The target was a peptidase C39-like domain-containing protein from Eubacteriales.

Target sequence: MTGNSTFEYYNANRDGKNVGDCTVRAISVALDQDWDTTYWGLCWEGYLAADMPSGNPVWGKYLRRKGWRRYLPEYEDMTVQEFAHEHPYGVYLLALDTHIVCVFDGRIVDTWNSGGKTVLYYWMED

Starting nanobody, numbered sequentially along the chain like the target: QVQLVESGGGLVQSGDSLRLSCTASGRLSDLYYLGWYRQAPGKRRELVADIDDEDDPHYADSVKGRFTISRDNTKDTVYLQMNSLKPEDTAVYYCNAQGSYSNRLYWGKGTQVTVSS

Predicted complex (target, then binder):
């Protein structure tokens, strides 16, 4: 059970496409910026690093430049739903096994409900 | 396949210094993020310091100014220099690492630091 009131469908993709852009979509929601801005920002960061925009060093550096830092969840096996419930205020980017999702003021904002997935680490503004 | 081994813990007095080391086996060059976490009895695990692949460090407020994180890629080692130690720094200290293309985290077994007053 993912808690129906905590999941908010939103596709930040510029054209509403269902493609492998979860990092761009999640960061766009988290930073309250359009998809294009995030896409080009990550591409520029990747260019500077001579690395893929989807690599952890690239999108991680993009966030660090904006004052975000990486943290571990409060306990082992904390789910996205549990994280959202315990964080009713604030903006967080949660890393899952193969996915990145934004929790915004306690709402899971994404194109599918990942509430049952385990949070491996998360980013927040420092 | 990356193993992390911490060393340098021990019993010291308030005001003393201690240097922790974390040595990685395998391919350190695949690691983007390296950090130190600590857990005191009855408390949550907390960030102490981390450092990225460009040597950009970040510190928890409770240790800023007293602790310094650094890395030496020629020795596949991350260091935590702990100065002006206080009893509240008593904890098991864990080395943590993350790979560049996986969200998987690697953890050491931990090293005990005990600071008596």
């Amino acid at each position: 059970m993912t808690g129906n009131s905590t999941f908010e469908y939103y596709n930040a993709n510029r054209d509403g496409k269902n493609v492998g852009d979860c990092t761009v979509r999640a960061i766009s929601v988290a930073l309250d910026q359009d998809w294009d801005t995030t896409y080009w920002g990550l591409c520029w960061e990747g260019y500077l690093a001579a690395d893929m925009p989807s690599g952890n060093p690239v999108w991680g550096k993009y966030l660090r430049r904006k004052g975000w830092r990486r943290y571990l969840p409060e306990y082992e096996d904390m789910t996205v739903q549990e994280f959202a419930h315990e964080h009713p205020y604030g903006v967080y980017l949660l890393a899952l096994d193969t996915h990145i999702v934004c929790v915004f003021d306690g709402r899971i904002v994404d194109t599918w409900n990942s509430g049952g997935k385990t949070v491996l680490y998360y980013w927040m503004e420092d | 396949q990356v193993q992390l081994v911490e060393s340098g813990g021990g019993l010291v007095q308030s005001g003393d210094s201690l240097r922790l080391s974390c040595t990685a086996s395998g391919r350190l060059s695949d690691l983007y993020y390296l950090g130190w976490y600590r857990q005191a009895p009855g408390k949550r695990r907390e960030l102490v310091a981390d450092i990225d692949d460009e040597d950009d460090p970040h510190y928890a407020d409770s240790v800023k100014g007293r602790f310094t994180i650094s890395r030496d890629n020629t020795k596949d080692t991350v260091y935590l220099q702990m100065n002006s130690l206080k009893p509240e720094d008593t904890a098991v200290y864990y080395c943590n690492a993350q790979g560049s293309y996986s969200n998987r985290l690697y953890w050491g077994k931990g090293t005990q630091v005990t600071v008596s007053s």

All structures and binding outcomes were computed rather than measured.

## Variant 1

Replacing the binder's Asn103 with Pro was predicted to reduce affinity. In CDR3, Asn103 had rested against target Ala95 and Tyr121 and hydrogen-bonded to Tyr121 and the Leu96 backbone. Proline, which cannot donate hydrogen bonds, touched only target Leu120, so the lost polar contacts probably mattered.

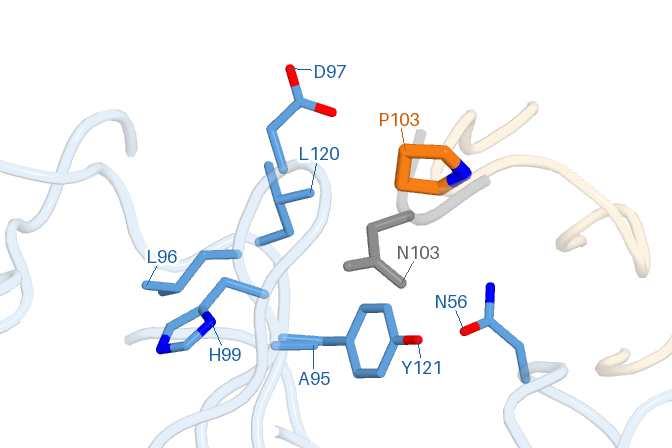
Asn103 to Pro near target Ala95, Leu96 and Tyr121, with the old side chain gray, the new one orange and target residues blue. The close-ups each come from a single predicted structure, whose polar contacts are dashed; the description keeps to bonds found in a majority of the models.

## Variant 2

For Leu105 to Glu, also in CDR3, the predicted affinity declined. Leucine had only grazed target Arg70, Leu72, Leu120 and Tyr121, whereas glutamate formed a salt bridge with Arg70 and leaned on Leu72. Placing a charge in these largely nonpolar surroundings may have cost more than the bridge repaid.

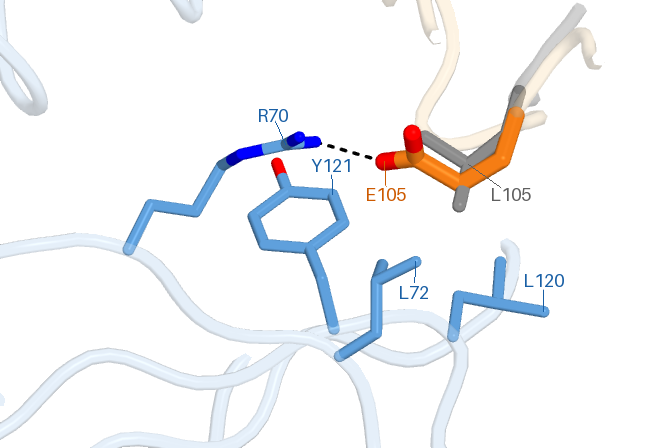
Leu105 to Glu near target Arg70, Leu72, Leu120 and Tyr121.

## Variant 3

With Tyr32 to Arg in CDR1 and Asn103 to Ile, the computed strength of binding shrank sharply. Arg32 kept tyrosine's contact with target Pro57 but not with Asn56. Ile103 lay against target Asp97 and Leu120 without asparagine's hydrogen bonds. Either replacement could have been responsible.

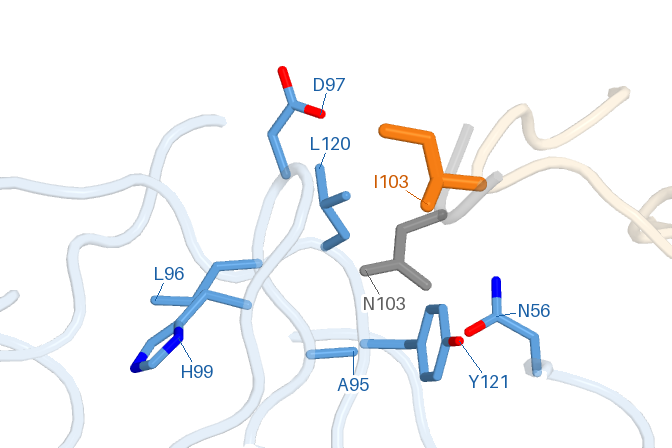
Asn103 to Ile near target Leu96, Asp97, Leu120 and Tyr121.

## Variant 4

The Ser100 to Gln variant was predicted to bind more strongly, and became the working design. This CDR3 position kept its backbone pairing with target Asn56 and its contact with Pro57, while adding a second hydrogen bond to Asn56 and one to Asp51. The longer polar side chain apparently reached a partner that serine could not.

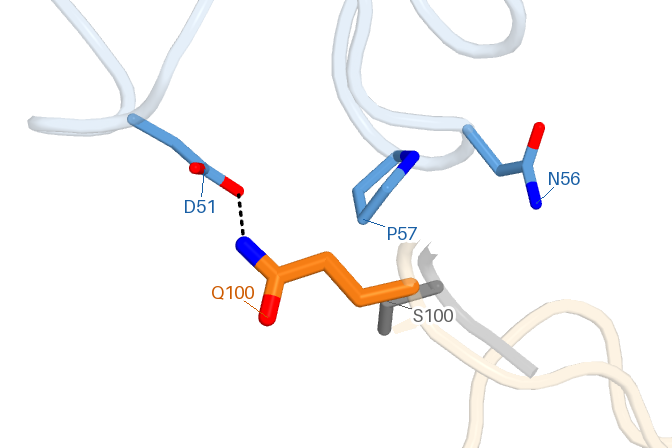
Ser100 to Gln near target Asp51, Asn56 and Pro57.

## Variant 5

After Asn96 to Phe and Tyr101 to Ala, both in CDR3, modelled binding was reduced. Asn96 had hydrogen-bonded to target Arg70, while Tyr101 had bonded to Asp51 and covered target Met52, Ser54 and Gly55. Neither new residue held a steady contact, and the two losses could not be separated.

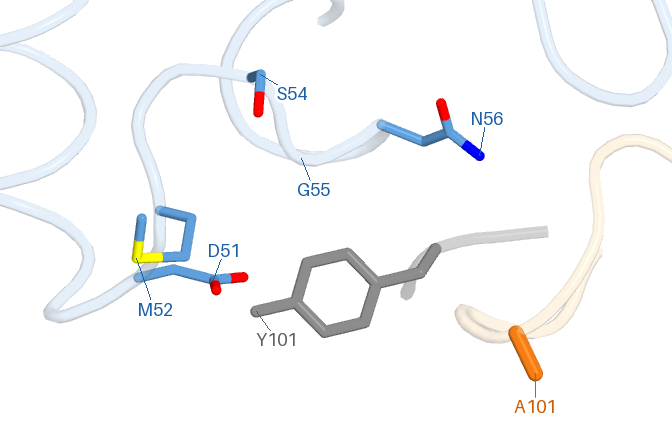
Tyr101 to Ala near target Asp51, Met52, Ser54 and Gly55.

## Variant 6

The binder bearing Tyr32 to Gln and Ser102 to Arg was expected to stick far less well than the working design. Position 32 lost target Pro57, and position 102, in CDR3, lost its backbone hydrogen bond to target Asn56. The binder also shifted on the target, suggesting that one or both original residues helped to seat it.

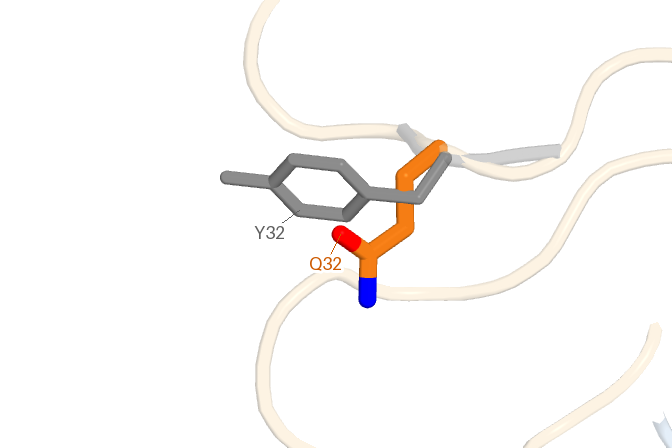
Tyr32 to Gln, with the old binder laid onto the new pose and no target residue near enough to draw.

## Variant 7

Combining Asp56 to Phe in CDR2 with Gln100 to Tyr lowered the predicted affinity. Phenylalanine gave up aspartate's salt bridge and backbone hydrogen bond to target Arg64. Tyr100 preserved most of glutamine's contacts, but lost one hydrogen bond to target Asn56. The contacts pointed more toward binder position 56, although neither replacement was tested alone.

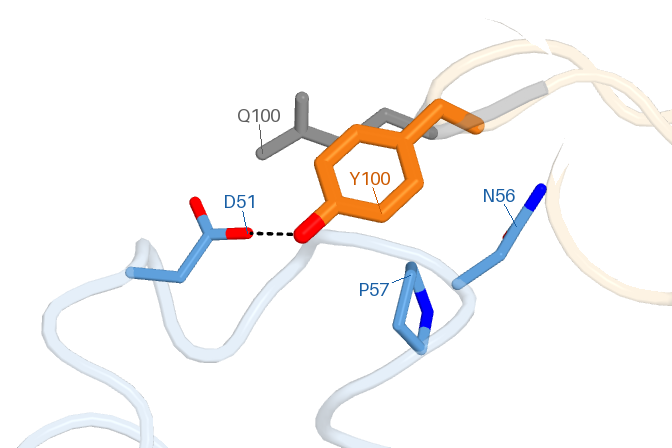
Gln100 to Tyr near target Asp51, Asn56 and Pro57.

## Variant 8

For Asp52 to Tyr in CDR2 with Gly99 to Lys in CDR3, the computed affinity improved, and both entered the working design. Tyr52 traded salt bridges with target Lys61 and Arg64 for packing against Arg64, while Lys99 retained glycine's backbone hydrogen bond to target Asn56. Aromatic rings can stack well on arginine, but the contacts did not clearly explain the gain.

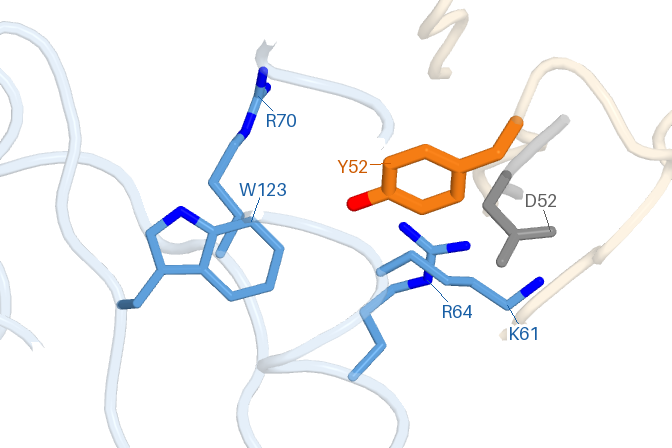
Asp52 to Tyr near target Lys61, Arg64, Arg70 and Trp123.

## Variant 9

With Asn103 to Phe, the predicted strength of binding fell steeply. The ring touched target Ala95, Leu96, Thr98, Ile100 and Tyr121, but the hydrogen bonds to Leu96 and Tyr121 disappeared. Broader nonpolar contact apparently could not replace a small amide that satisfied the polar groups in this pocket.

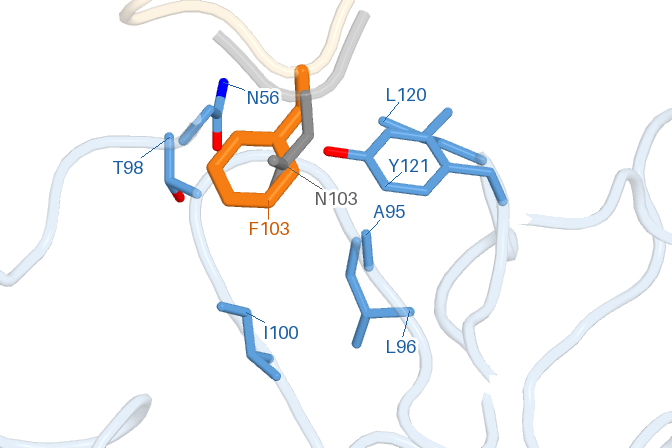
Asn103 to Phe near target Ala95, Leu96, Thr98, Ile100 and Tyr121.

## Variant 10

The variant with Tyr52 to Phe and Asn103 to Thr was predicted to bind much less strongly. Phe52 stayed against target Arg64 and added Trp123. Thr103 hydrogen-bonded to target Asp97 and touched Leu120, abandoning asparagine's partners. Although the replacements were not separated, the result suggested that polarity alone was insufficient at position 103.

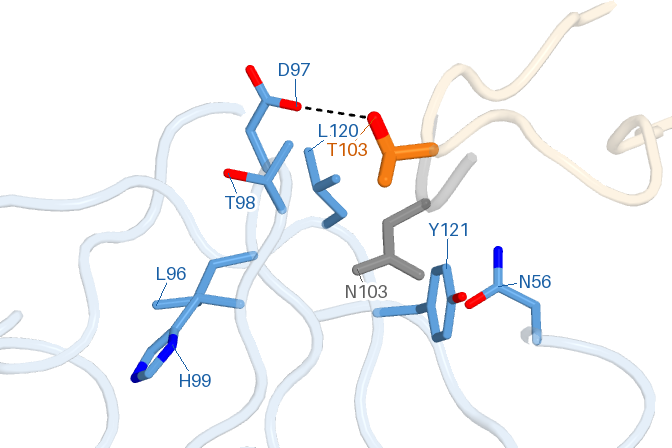
Asn103 to Thr near target Leu96, Asp97, Leu120 and Tyr121.

## Variant 11

After Tyr32 to Thr, modelled binding weakened. Threonine still touched target Pro57 but no longer reached Asn56, and several polar contacts elsewhere rearranged. The broad tyrosine ring probably fitted this end of the target helix better.

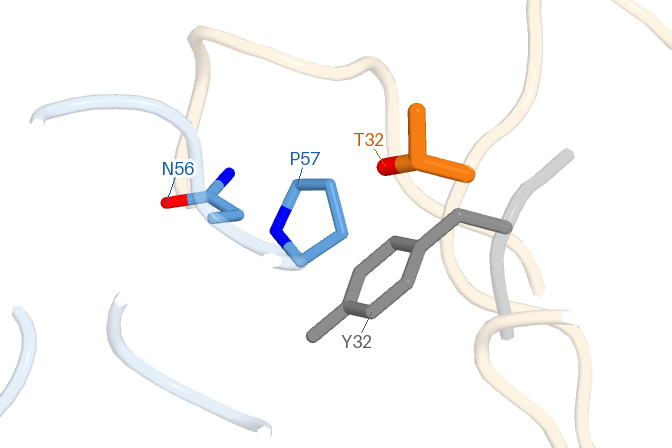
Tyr32 to Thr near target Asn56 and Pro57.

## Variant 12

The binder bearing Asp50 to Gln and Tyr52 to Glu, both in CDR2, was expected to stick better, and became the working design. Gln50 surrendered aspartate's salt bridge with target Arg69 and only brushed Arg70. Glu52 took over that bridge, kept the packing against target Arg64 and added a backbone hydrogen bond to it. Binder Tyr33 also gained hydrogen bonds to target Asn56 and Arg64.

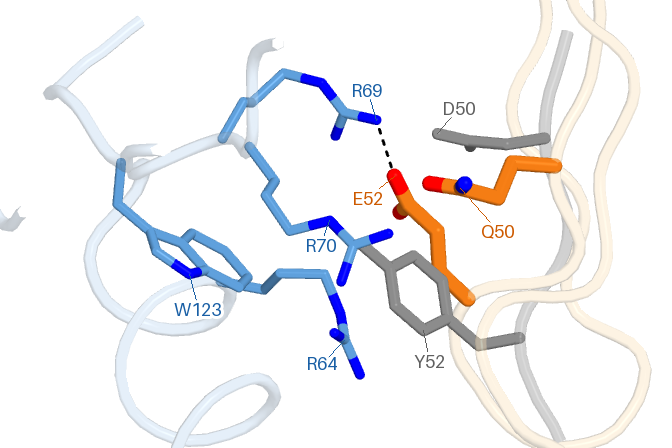
Tyr52 to Glu and Asp50 to Gln near target Arg64, Arg69, Arg70 and Trp123.

## Variant 13

Returning Glu52 to Tyr was roughly neutral for predicted affinity, and the working design kept glutamate. Tyrosine lost the salt bridge to target Arg69 but lay against Arg64, Arg69, Arg70 and Trp123, hydrogen-bonding to the Arg70 backbone. Packing apparently compensated for charge pairing, which also implicated Gln50 in the preceding gain.

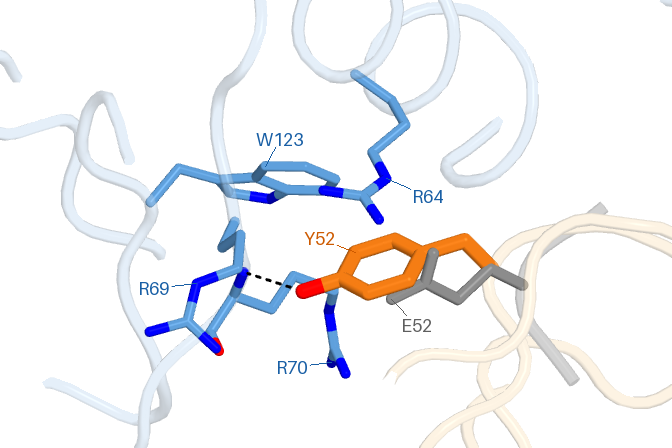
Glu52 to Tyr near target Arg64, Arg69, Arg70 and Trp123.

## Variant 14

For Asp53 to Glu in CDR2 with Asn96 to Phe, the computed affinity declined greatly. Glu53 kept the negative charge yet lost the salt bridge to target Lys61. Phe96 made no lasting contact where asparagine had grazed target Arg70. Binder Tyr33 also lost its hydrogen bonds, and neither replacement could be singled out.

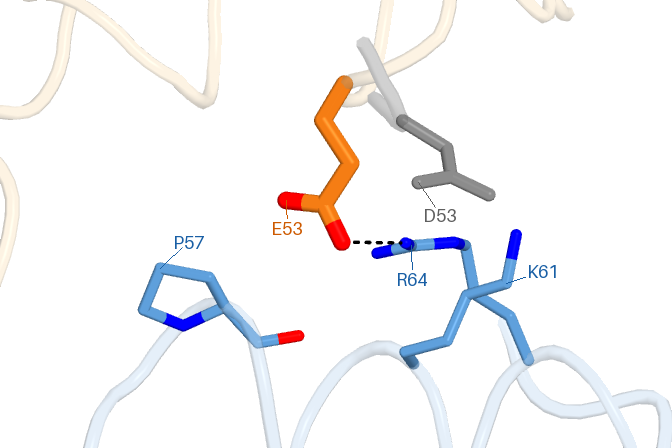
Asp53 to Glu near target Pro57, Lys61 and Arg64.

## Variant 15

With Gln50 returned to Asp, the predicted strength of binding diminished. Glutamine had scarcely touched target Arg70, and aspartate held no steady contact, but binder Tyr33 lost its hydrogen bonds to target Asn56 and Arg64. Gln50 therefore seemed to act indirectly, perhaps by sparing the already acidic CDR2 another charge.

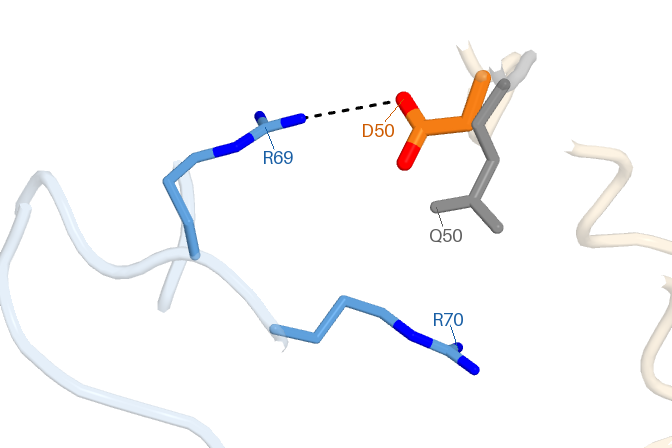
Gln50 to Asp near target Arg69 and Arg70.

## Variant 16

The variant with Tyr32 to Arg and Ser102 to Thr was predicted to bind far less strongly. Arg32 still touched target Pro57, and Thr102 kept the backbone hydrogen bond to target Asn56. These local contacts did not explain the drop, although binder Tyr33 lost its hold on target Asn56 and binder Glu52 lost its hydrogen bond to Arg64.

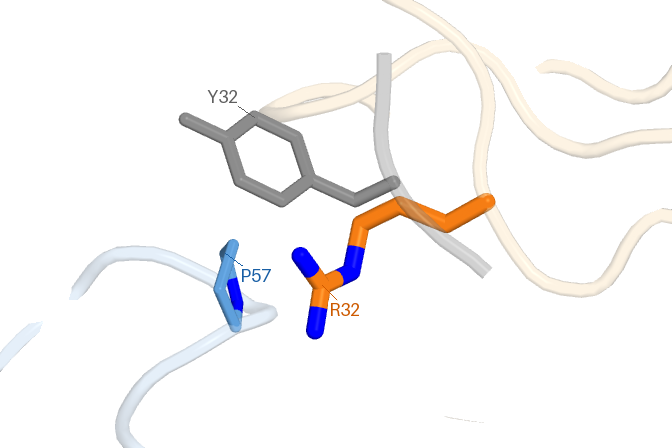
Tyr32 to Arg near target Pro57.

## The final design

Variant 12 was the best overall, with a confidently modelled interface and predicted binding far better than the starting nanobody's. It carried Asp50 to Gln, Asp52 to Glu, Gly99 to Lys and Ser100 to Gln.

Final sequence: QVQLVESGGGLVQSGDSLRLSCTASGRLSDLYYLGWYRQAPGKRRELVAQIEDEDDPHYADSVKGRFTISRDNTKDTVYLQMNSLKPEDTAVYYCNAQKQYSNRLYWGKGTQVTVSS

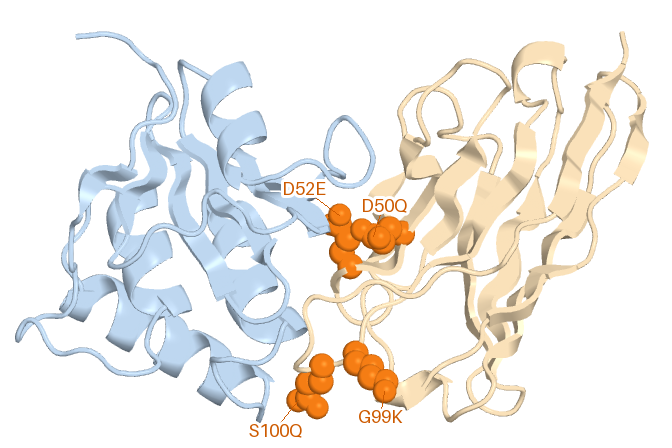
The final complex, with the target pale blue, the binder pale orange and side chains differing from the start as orange spheres.

The predictions favored a CDR3 rich in precisely placed hydrogen bonds. Binder Lys99, Gln100 and Ser102 held target Asn56 through their backbones, with Gln100 also reaching Asp51 and Tyr101 covering the adjacent loop. Binder Gln98 bonded to target Arg70 and Tyr121. Position 103 called for asparagine's small amide, since every variant that replaced it fared worse.

In CDR1, the predictions favored tyrosine at 32, against target Pro57, while the unaltered Tyr33 spanned Asn56 and Arg64. Facing the target's basic patch, CDR2 did best with neutral glutamine at 50 and either glutamate or tyrosine at 52, while Asp53 paired with target Lys61. Framework Tyr37 and Trp107 rested on target Leu72.

The predictions argued against an acid at binder position 50 or 105 and, less certainly because the replacements came in pairs, against phenylalanine at 56 or 96, alanine at 101 and larger residues at 53 or 102. An added salt bridge or broader packing did not by itself ensure better predicted binding.